Designing a minibinder against a DUF1990 family protein

The target is a DUF1990 family protein from Actinomycetota.

Target sequence: MVSPSGIGGSVDQCSVQVVNPIRSRDDEHMISWRAPSPSQMDRFVRKCSATGFNTPLGLTNGAAPARWFVDDVDAILGVGPEAFAAASDAMRSWAEMDLPWFRVHRPESIPLEPGVVVAYAIRVAGLWMPFACRIVSVTDETGPDGSRRFGFVYATIGSHAAQGEERFLVTFNPRSGEVHGSIRAVSRPARWFVWIGLPVARRAQRLFKPEALAALAASVRQRLAQDRSTRPR

Starting binder sequence: MEKIIDEAVEFFFGREEKPTDEEILEFSLKIAKKYGFDEEAAANFHFSLVGIGILYKNEGDEVSEEEFKKNMREALRNHLKDILA

Predicted starting complex, target first:
């Protein structure tokens, strides 16, 4: 089996001034010791916004293709329609992605709408790396029985280290009153070095979903407590 | 684990050219064998060194060697605590 070479087509080294062998300037911001600055992430977003999906869409619908990783996580977020509303609002605020090792860029400026770019940075193996996805679809449905579904799907774009799709969903069951959060991810590596570090990459992916749902649940509890203390008569 | 960090710094900086991806893999395997890493720890260590190698290629000529080493030691120390705990 032949290992991929990352050096095919190397550029002339007359870039004498200073910098590494010529890769695109985006390589300057792919990995960093600390979380990328807002300006670094703004530049990253501008570059990624010009790119398309690097993955098939619809991966989270039904059965996943062979040889793709599938992660499914579900957790109870609360009970009642007020918990559903709190969970939906928390998701619009990206509360599930507010983690010490995961930073969404300018979450106050990202509406849940198809076509919108969601950029974030992840701390992996002691280093920070930026990534971008684009929202594919948004769900906001009320069934005839009073059931509710709110959520979104996004998928990887550009030179993302992985390719895949992720669905975030909040549901309300009117019979039981339960509000559930669920995350389904279908993905595989898009870069050779991710294949080499596959156990590490898989651990990070598996940790994200339960931590994200725990953060969402915490946000729901906080919002419900705030509502009770500020509710007008 | 300071000894592992010292060896990694010497591996990256005790040479004339930046290490290749193959050399990073070989070094990571040598360290894993020398210090008895299990499979998960070995993979984590290797992945960390790949990331450091990319950083070195991107900014190794733009920052002082001493600044790079400082950041590298800090990142490795924190990471090794997690994978060897």
């Amino acid at each position: 089996m032949v290992s991929p070479s990352g050096i095919g087509g190397s550029v002339d080294q007359c870039s004498v001034q200073v910098v590494n062998p010529i890769r695109s300037r985006d390589d300057e911001h792919m990995i960093s010791w600390r979380a990328p600055s807002p300006s670094q992430m703004d530049r990253f977003v501008r570059k990624c916004s010009a790119t398309g999906f690097n993955t098939p869409l619809g991966l989270t619908n039904g059965a996943a293709p062979a040889r793709w990783f599938v992660d499914d996580v579900d957790a109870i977020l609360g009970v009642g329609p007020e918990a559903f509303a709190a969970a939906s609002d928390a998701m619009r605020s990206w509360a599930e992605m507010d983690l010490p090792w995961f930073r969404v860029h300018r979450p106050e400026s990202i509406p849940l709408e198809p076509g919108v770019v969601v950029a974030y940075a992840i701390r992996v193996a002691g280093l920070w790396m930026p990534f971008a996805c684009r929202i594919v679809s948004v769900t906001d449905e009320t069934g005839p029985d009073g059931s509710r579904r709110f959520g979104f799907v996004y998928a990887t774009i550009g030179s993302h280290a992985a390719q895949g799709e992720e669905r975030f969903l909040v549901t309300f069951n009117p019979r039981s009153g339960e509000v559930h959060g669920s995350i389904r991810a279908v993905s595989r590596p898009a870069r050779w070095f991710v294949w080499i570090g596959l156990p590490v990459a898989r651990r990070a992916q598996r940790l994200f979903k339960p931590e994200a749902l725990a953060a969402l649940a915490a946000s729901v509890r906080q919002r419900l407590a705030q509502d009770r203390s500020t509710r007008p008569r | 684990m300071e000894k592992i960090i010292d060896e990694a710094v010497e591996f990256f900086f005790g040479r004339e050219e930046k290490p290749t991806d193959e050399e990073i893999l070989e070094f990571s395997l040598k360290i894993a064998k020398k210090y008895g890493f299990d499979e998960e720890a070995a993979a984590n260590f290797h992945f960390s060194l790949v990331g450091i190698g990319i950083l070195y290629k991107n900014e190794g000529d733009e920052v002082s060697e001493e600044e790079f080493k400082k950041n590298m030691r800090e990142a490795l120390r924190n990471h090794l605590k997690d994978i060897l705990a």

All structures and outcomes here are model predictions, untested by experiment.

Step 1. Y56P, in the binder's third helix, sends computed binding down sharply. Y56 has no lasting contact with the target, yet with proline there the model cannot place the binder reliably. Proline lacks the backbone hydrogen that a helix needs for its hydrogen bonds, so it probably distorts the stretch where binder I54 and L55 meet target I31. The starting design remains the baseline.

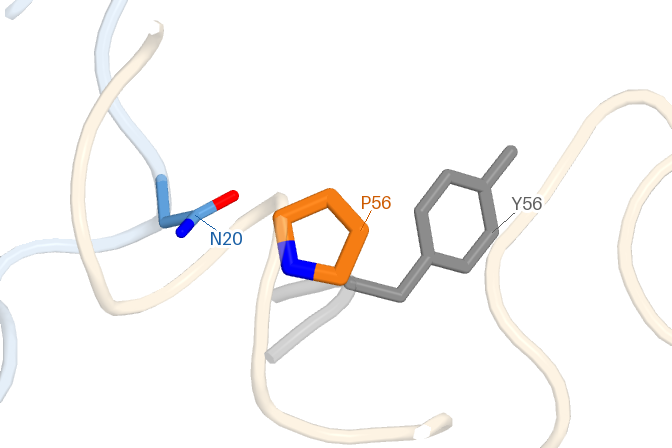
Y56P laid onto the earlier pose near target N20, with the old side chain gray, the new one orange and target residues blue. Here and below, any dashes link polar atoms that lie close in one sampled model; only those that persist from model to model count as bonds in the text.

Step 2. With D61E, further along helix 3, computed binding is essentially unchanged. Neither acidic side chain holds on to the target, which may be why the extra length matters little. Elsewhere, binder S48 gains packing against target A125, while binder H46 loses its contact with target I196. The substitution is not kept.

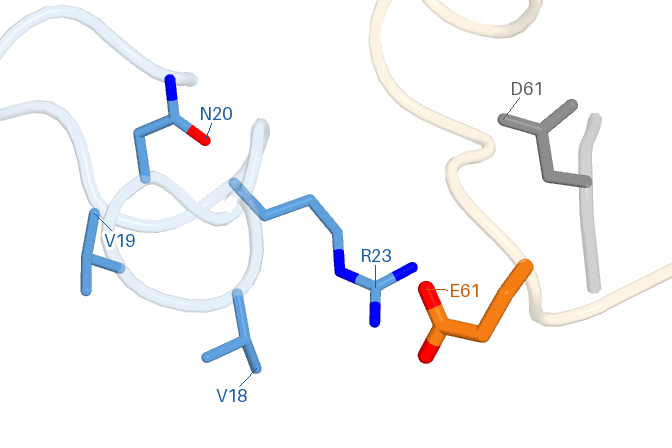
D61E with target V18, V19, N20 and R23.

Step 3. S48D makes the design far less likely to bind, by the model. In the baseline, this helix 3 serine forms a hydrogen bond to the backbone of target A125, in a loop. The aspartate variant has no dependable bound arrangement, plausibly because a larger, charged group fits poorly so close to that backbone. Serine stays.

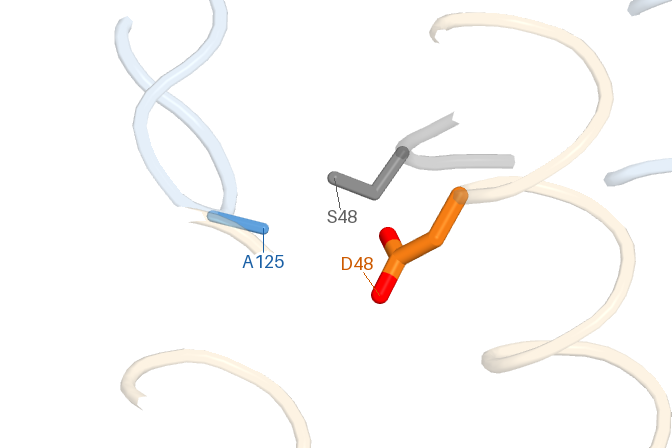
S48D beside target A125.

Step 4. The S48W variant is expected to be a much weaker binder. Tryptophan replaces the hydroxyl that reaches target A125 with a bulky ring system, and the predicted complex becomes uncertain. Together with step 3, this suggests that the site suits a small, neutral hydrogen-bonding side chain. The baseline is unchanged.

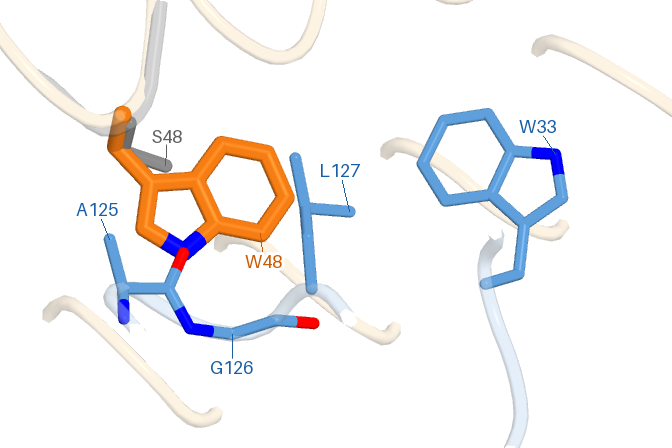
S48W laid onto the earlier pose, with target W33, A125, G126 and L127.

Step 5. F68Y, in helix 4, lowers computed binding by a wide margin. F68 rests against target W33, whereas the tyrosine variant finds no convincing placement. The only chemical difference is a hydroxyl, which may be crowded or lack a hydrogen-bond partner in these nonpolar surroundings. Phenylalanine is retained.

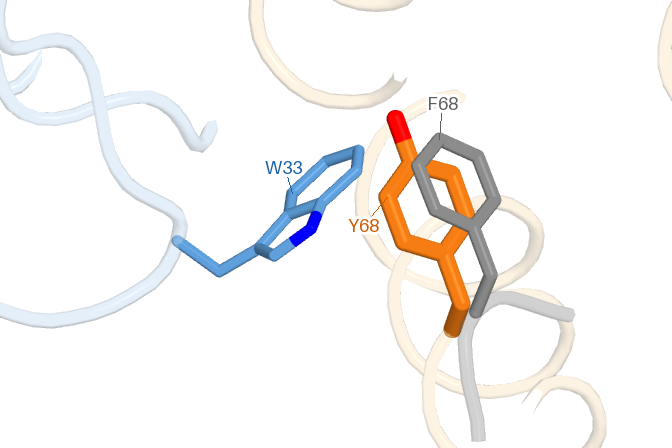
F68Y next to target W33.

Step 6. E40Q leaves the design about as likely to bind, by the model. In helix 3, E40 forms a salt bridge with target R203, and glutamine still lies against that arginine without the charge. Binder S48 and I54 gain packing on target A125 and F193, respectively, while binder A43 loses target P199. This salt bridge appears dispensable, but the substitution is not adopted.

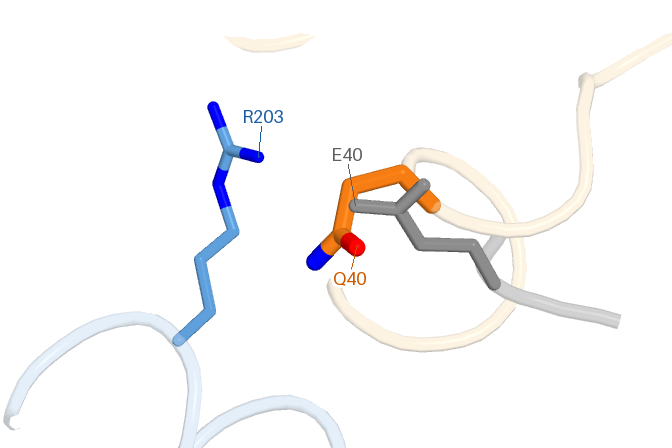
E40Q beside target R203.

Step 7. G51M, L55M, E59V and M72F are made together, and computed binding drops steeply. In the baseline, binder G51 only grazes target I31 and L127, and binder L55 covers target I31, S32, W33 and L127. Binder E59 brushes that same tryptophan, and binder M72 presses against it. The variant cannot be positioned with confidence. Crowding around target W33 is one possibility, but no single substitution can be blamed, and the set is dropped.

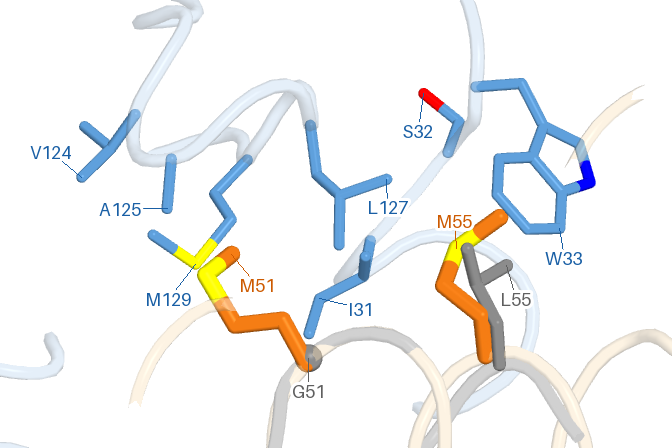
L55M and G51M laid onto the earlier pose, with target I31, S32, W33, V124, A125, L127 and M129.

Step 8. With F68P, the design is expected to be a far weaker binder. The ring that meets target W33 is gone, and no reliable complex emerges. Proline may also bend helix 4, although the tyrosine result suggests that the fit of phenylalanine itself matters. The starting design is still the baseline.

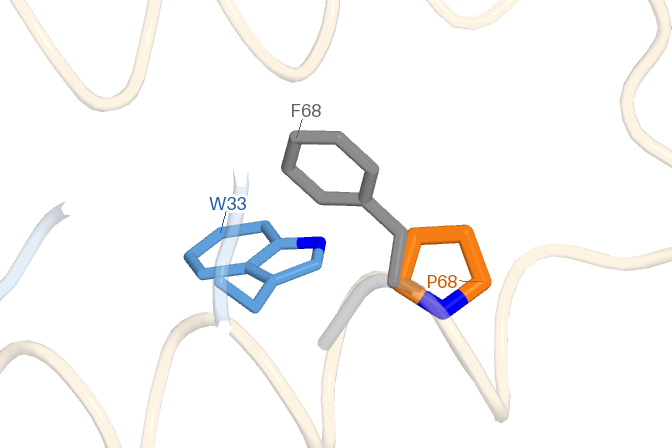
F68P laid onto the earlier pose, next to target W33.

Step 9. H79L makes the design more likely to bind, by the model. Both side chains sit against target A125 from helix 4, but nonpolar leucine is plausibly a better partner for an alanine methyl group. The binder also shifts: its F47 gains target M129 and its E40 adds packing on target R203, while its L55 loses target L127. The benefit could come from the local match or from this resettling. H79L enters the baseline.

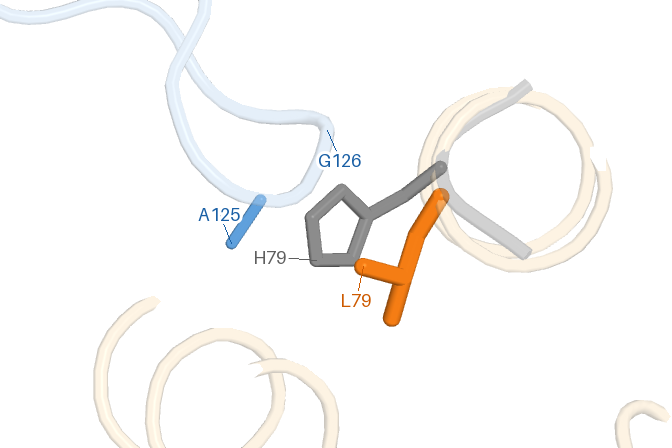
H79L with target A125 and G126, the old binder laid onto the new pose.

Step 10. D21E, in helix 2, leaves computed binding about level. Although D21 lies against target W192 in the starting design, in the current baseline it merely skims target R23. Glutamate makes no persistent contact, so little seems to be gained or lost. Aspartate stays.

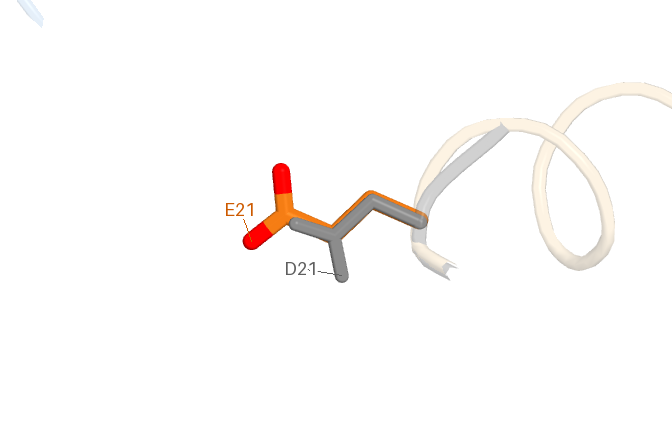
D21E with the old binder laid onto the new pose and no target residue close enough to draw.

Step 11. F68Y, now made alongside binder L79, gives a design expected to be a much weaker binder. As in step 5, phenylalanine contacts target W33 and the tyrosine variant has no trustworthy placement. The same result in both backgrounds strengthens the inference that a hydroxyl is poorly accommodated here. The substitution is discarded.

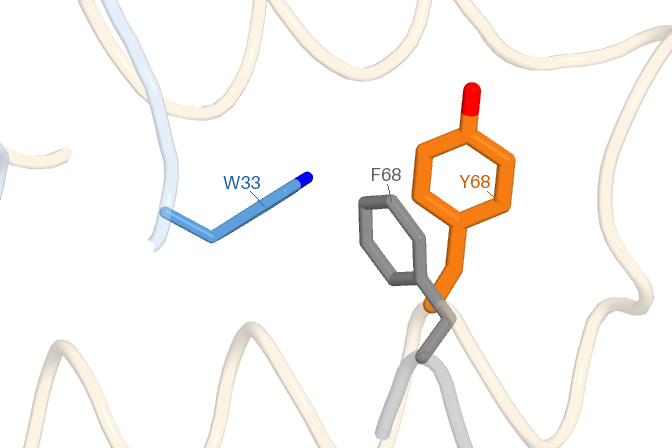
F68Y shown with target W33.

Step 12. After E39L, in helix 3, the design is about as likely to bind as before, by the model. Glutamate has no stable target contact, and leucine only just reaches target P199. It probably buries too little surface to matter, and it is not carried forward.

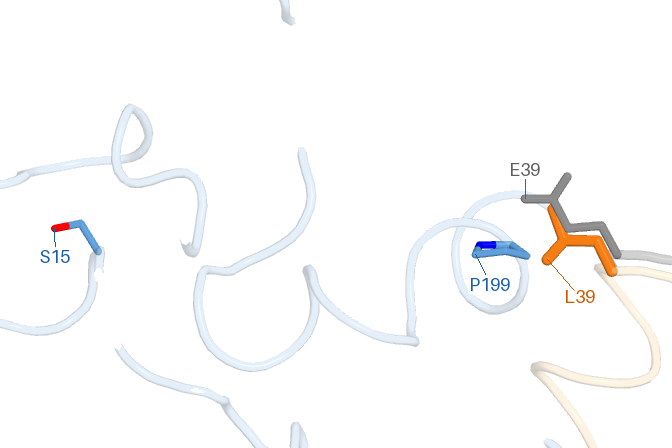
E39L with target S15 and P199.

Step 13. A75G brings a large fall in computed binding. A75, in helix 4, nestles against target W33, and without its methyl group the model settles on no clear complex. Glycine may both leave a gap beside the tryptophan and loosen the helix. Alanine is kept.

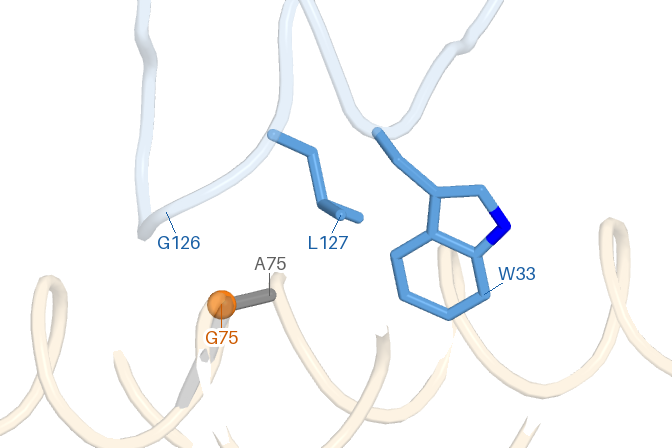
A75G laid onto the earlier pose, with target W33, G126 and L127.

Step 14. The K57N variant is expected to be neither a stronger nor a weaker binder. Lysine and asparagine both lack a sustained target contact at this helix 3 position, which fits the indifference to losing a positive charge. The baseline does not change.

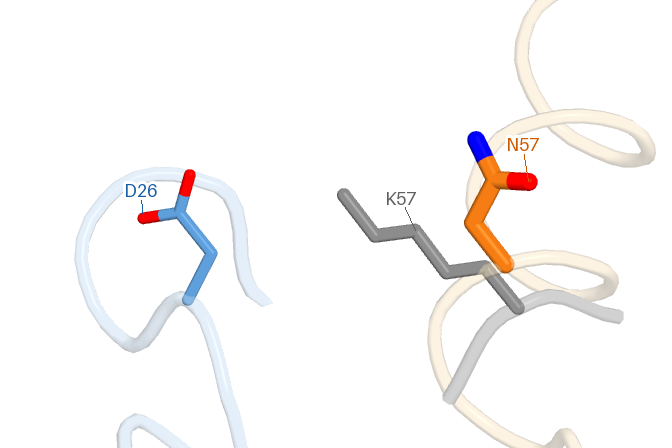
K57N near target D26.

Step 15. With E74D, computed binding holds roughly steady. E74, in helix 4, forms a salt bridge with target R34, which the shorter aspartate hardly reaches. The pairing apparently contributes little, as is common for charges exposed to water. Glutamate remains.

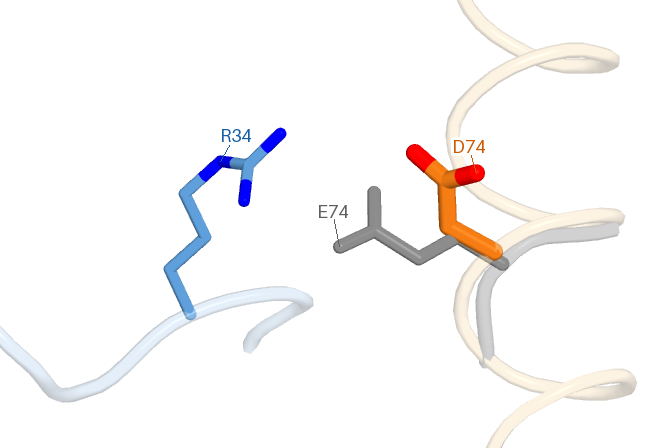
E74D beside target R34.

Step 16. G51M, made alone, raises computed binding. Glycine in helix 3 has only glancing contact with target I31 and L127, whereas methionine lies among target I31, V124, A125, L127 and M129. Its flexible, nonpolar chain seems to fill a hydrophobic space that glycine leaves empty. The pose shifts too, bringing binder I54 onto target W192 and F193 and taking binder F47 off target M129. The loss in step 7 may therefore reflect the accompanying substitutions or the absence of H79L. G51M joins the baseline.

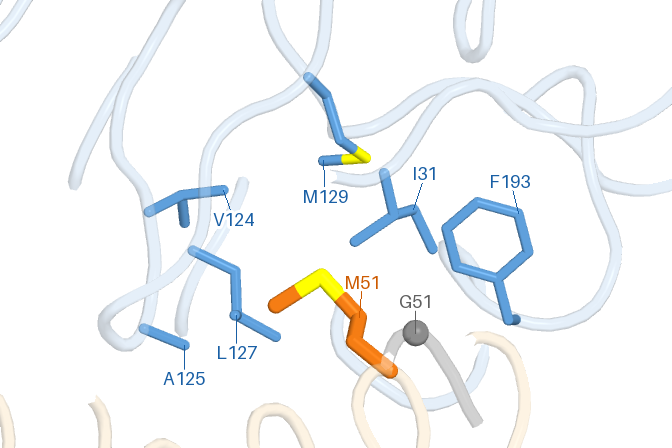
G51M with target I31, V124, A125, L127, M129 and F193.

Step 17. D21E, E40M, N44E and L55M together yield a design expected to be a stronger binder. Binder M40 gives up the salt bridge to target R203 but lies along that arginine and target P199. Binder E44 takes over the bridge while keeping the asparagine's contact with target V200. Binder M55 retains target I31, W33 and L127 and adds S32, and binder position 21 touches target W192 both before and after. Meanwhile, binder M51 loses target A125, and binder E59 loses a hydrogen bond to target W33. Moving the charge while adding nonpolar contact may explain the gain, but no substitution is isolated in this background. All four are kept.

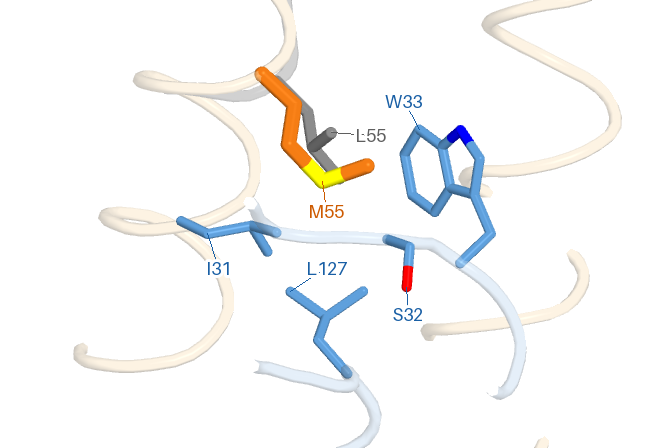
L55M with target I31, S32, W33 and L127.

The best design overall comes from step 17 and carries D21E, E40M, N44E, G51M, L55M and H79L. By the model, it is far more likely to bind than the starting design, and its interface is predicted with confidence.

Final binder sequence: MEKIIDEAVEFFFGREEKPTEEEILEFSLKIAKKYGFDEMAAAEFHFSLVMIGIMYKNEGDEVSEEEFKKNMREALRNLLKDILA

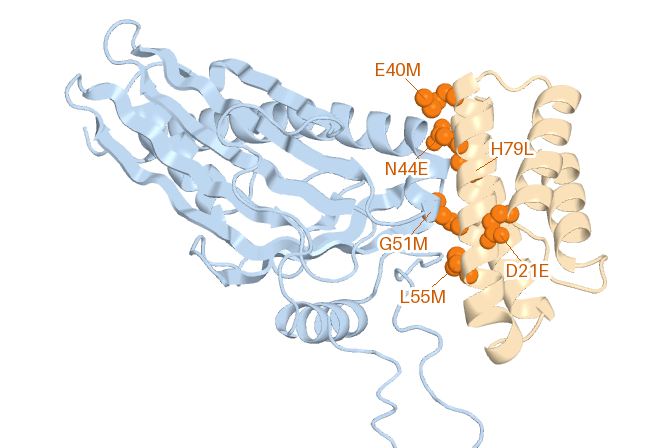
The whole final complex, with the target pale blue, the binder pale orange and side chains that differ from the start as orange spheres.

The predictions favor a largely nonpolar face on binder helices 3 and 4. Target W33 is surrounded by binder I52, M55, F68, N71, M72 and A75, with phenylalanine preferred at 68 and alanine at 75. Along the target's V124 to M129 stretch, they favor a small hydrogen-bonding serine at binder position 48, a long hydrophobic methionine at 51 and leucine over histidine at 79. Binder F47 spans from this stretch to target F193, G197 and V200, while binder V50 and I54 cover target W192, although none of these binder positions is varied.

Salt bridges appear to matter less, since removing the one at binder position 40 or 74 leaves computed binding much the same. Near target R203, the predictions favor binder M40 with E44, but only as part of a combined change. They argue against proline at binder positions 56 and 68, negative charge or bulk at 48, tyrosine at 68 and glycine at 75.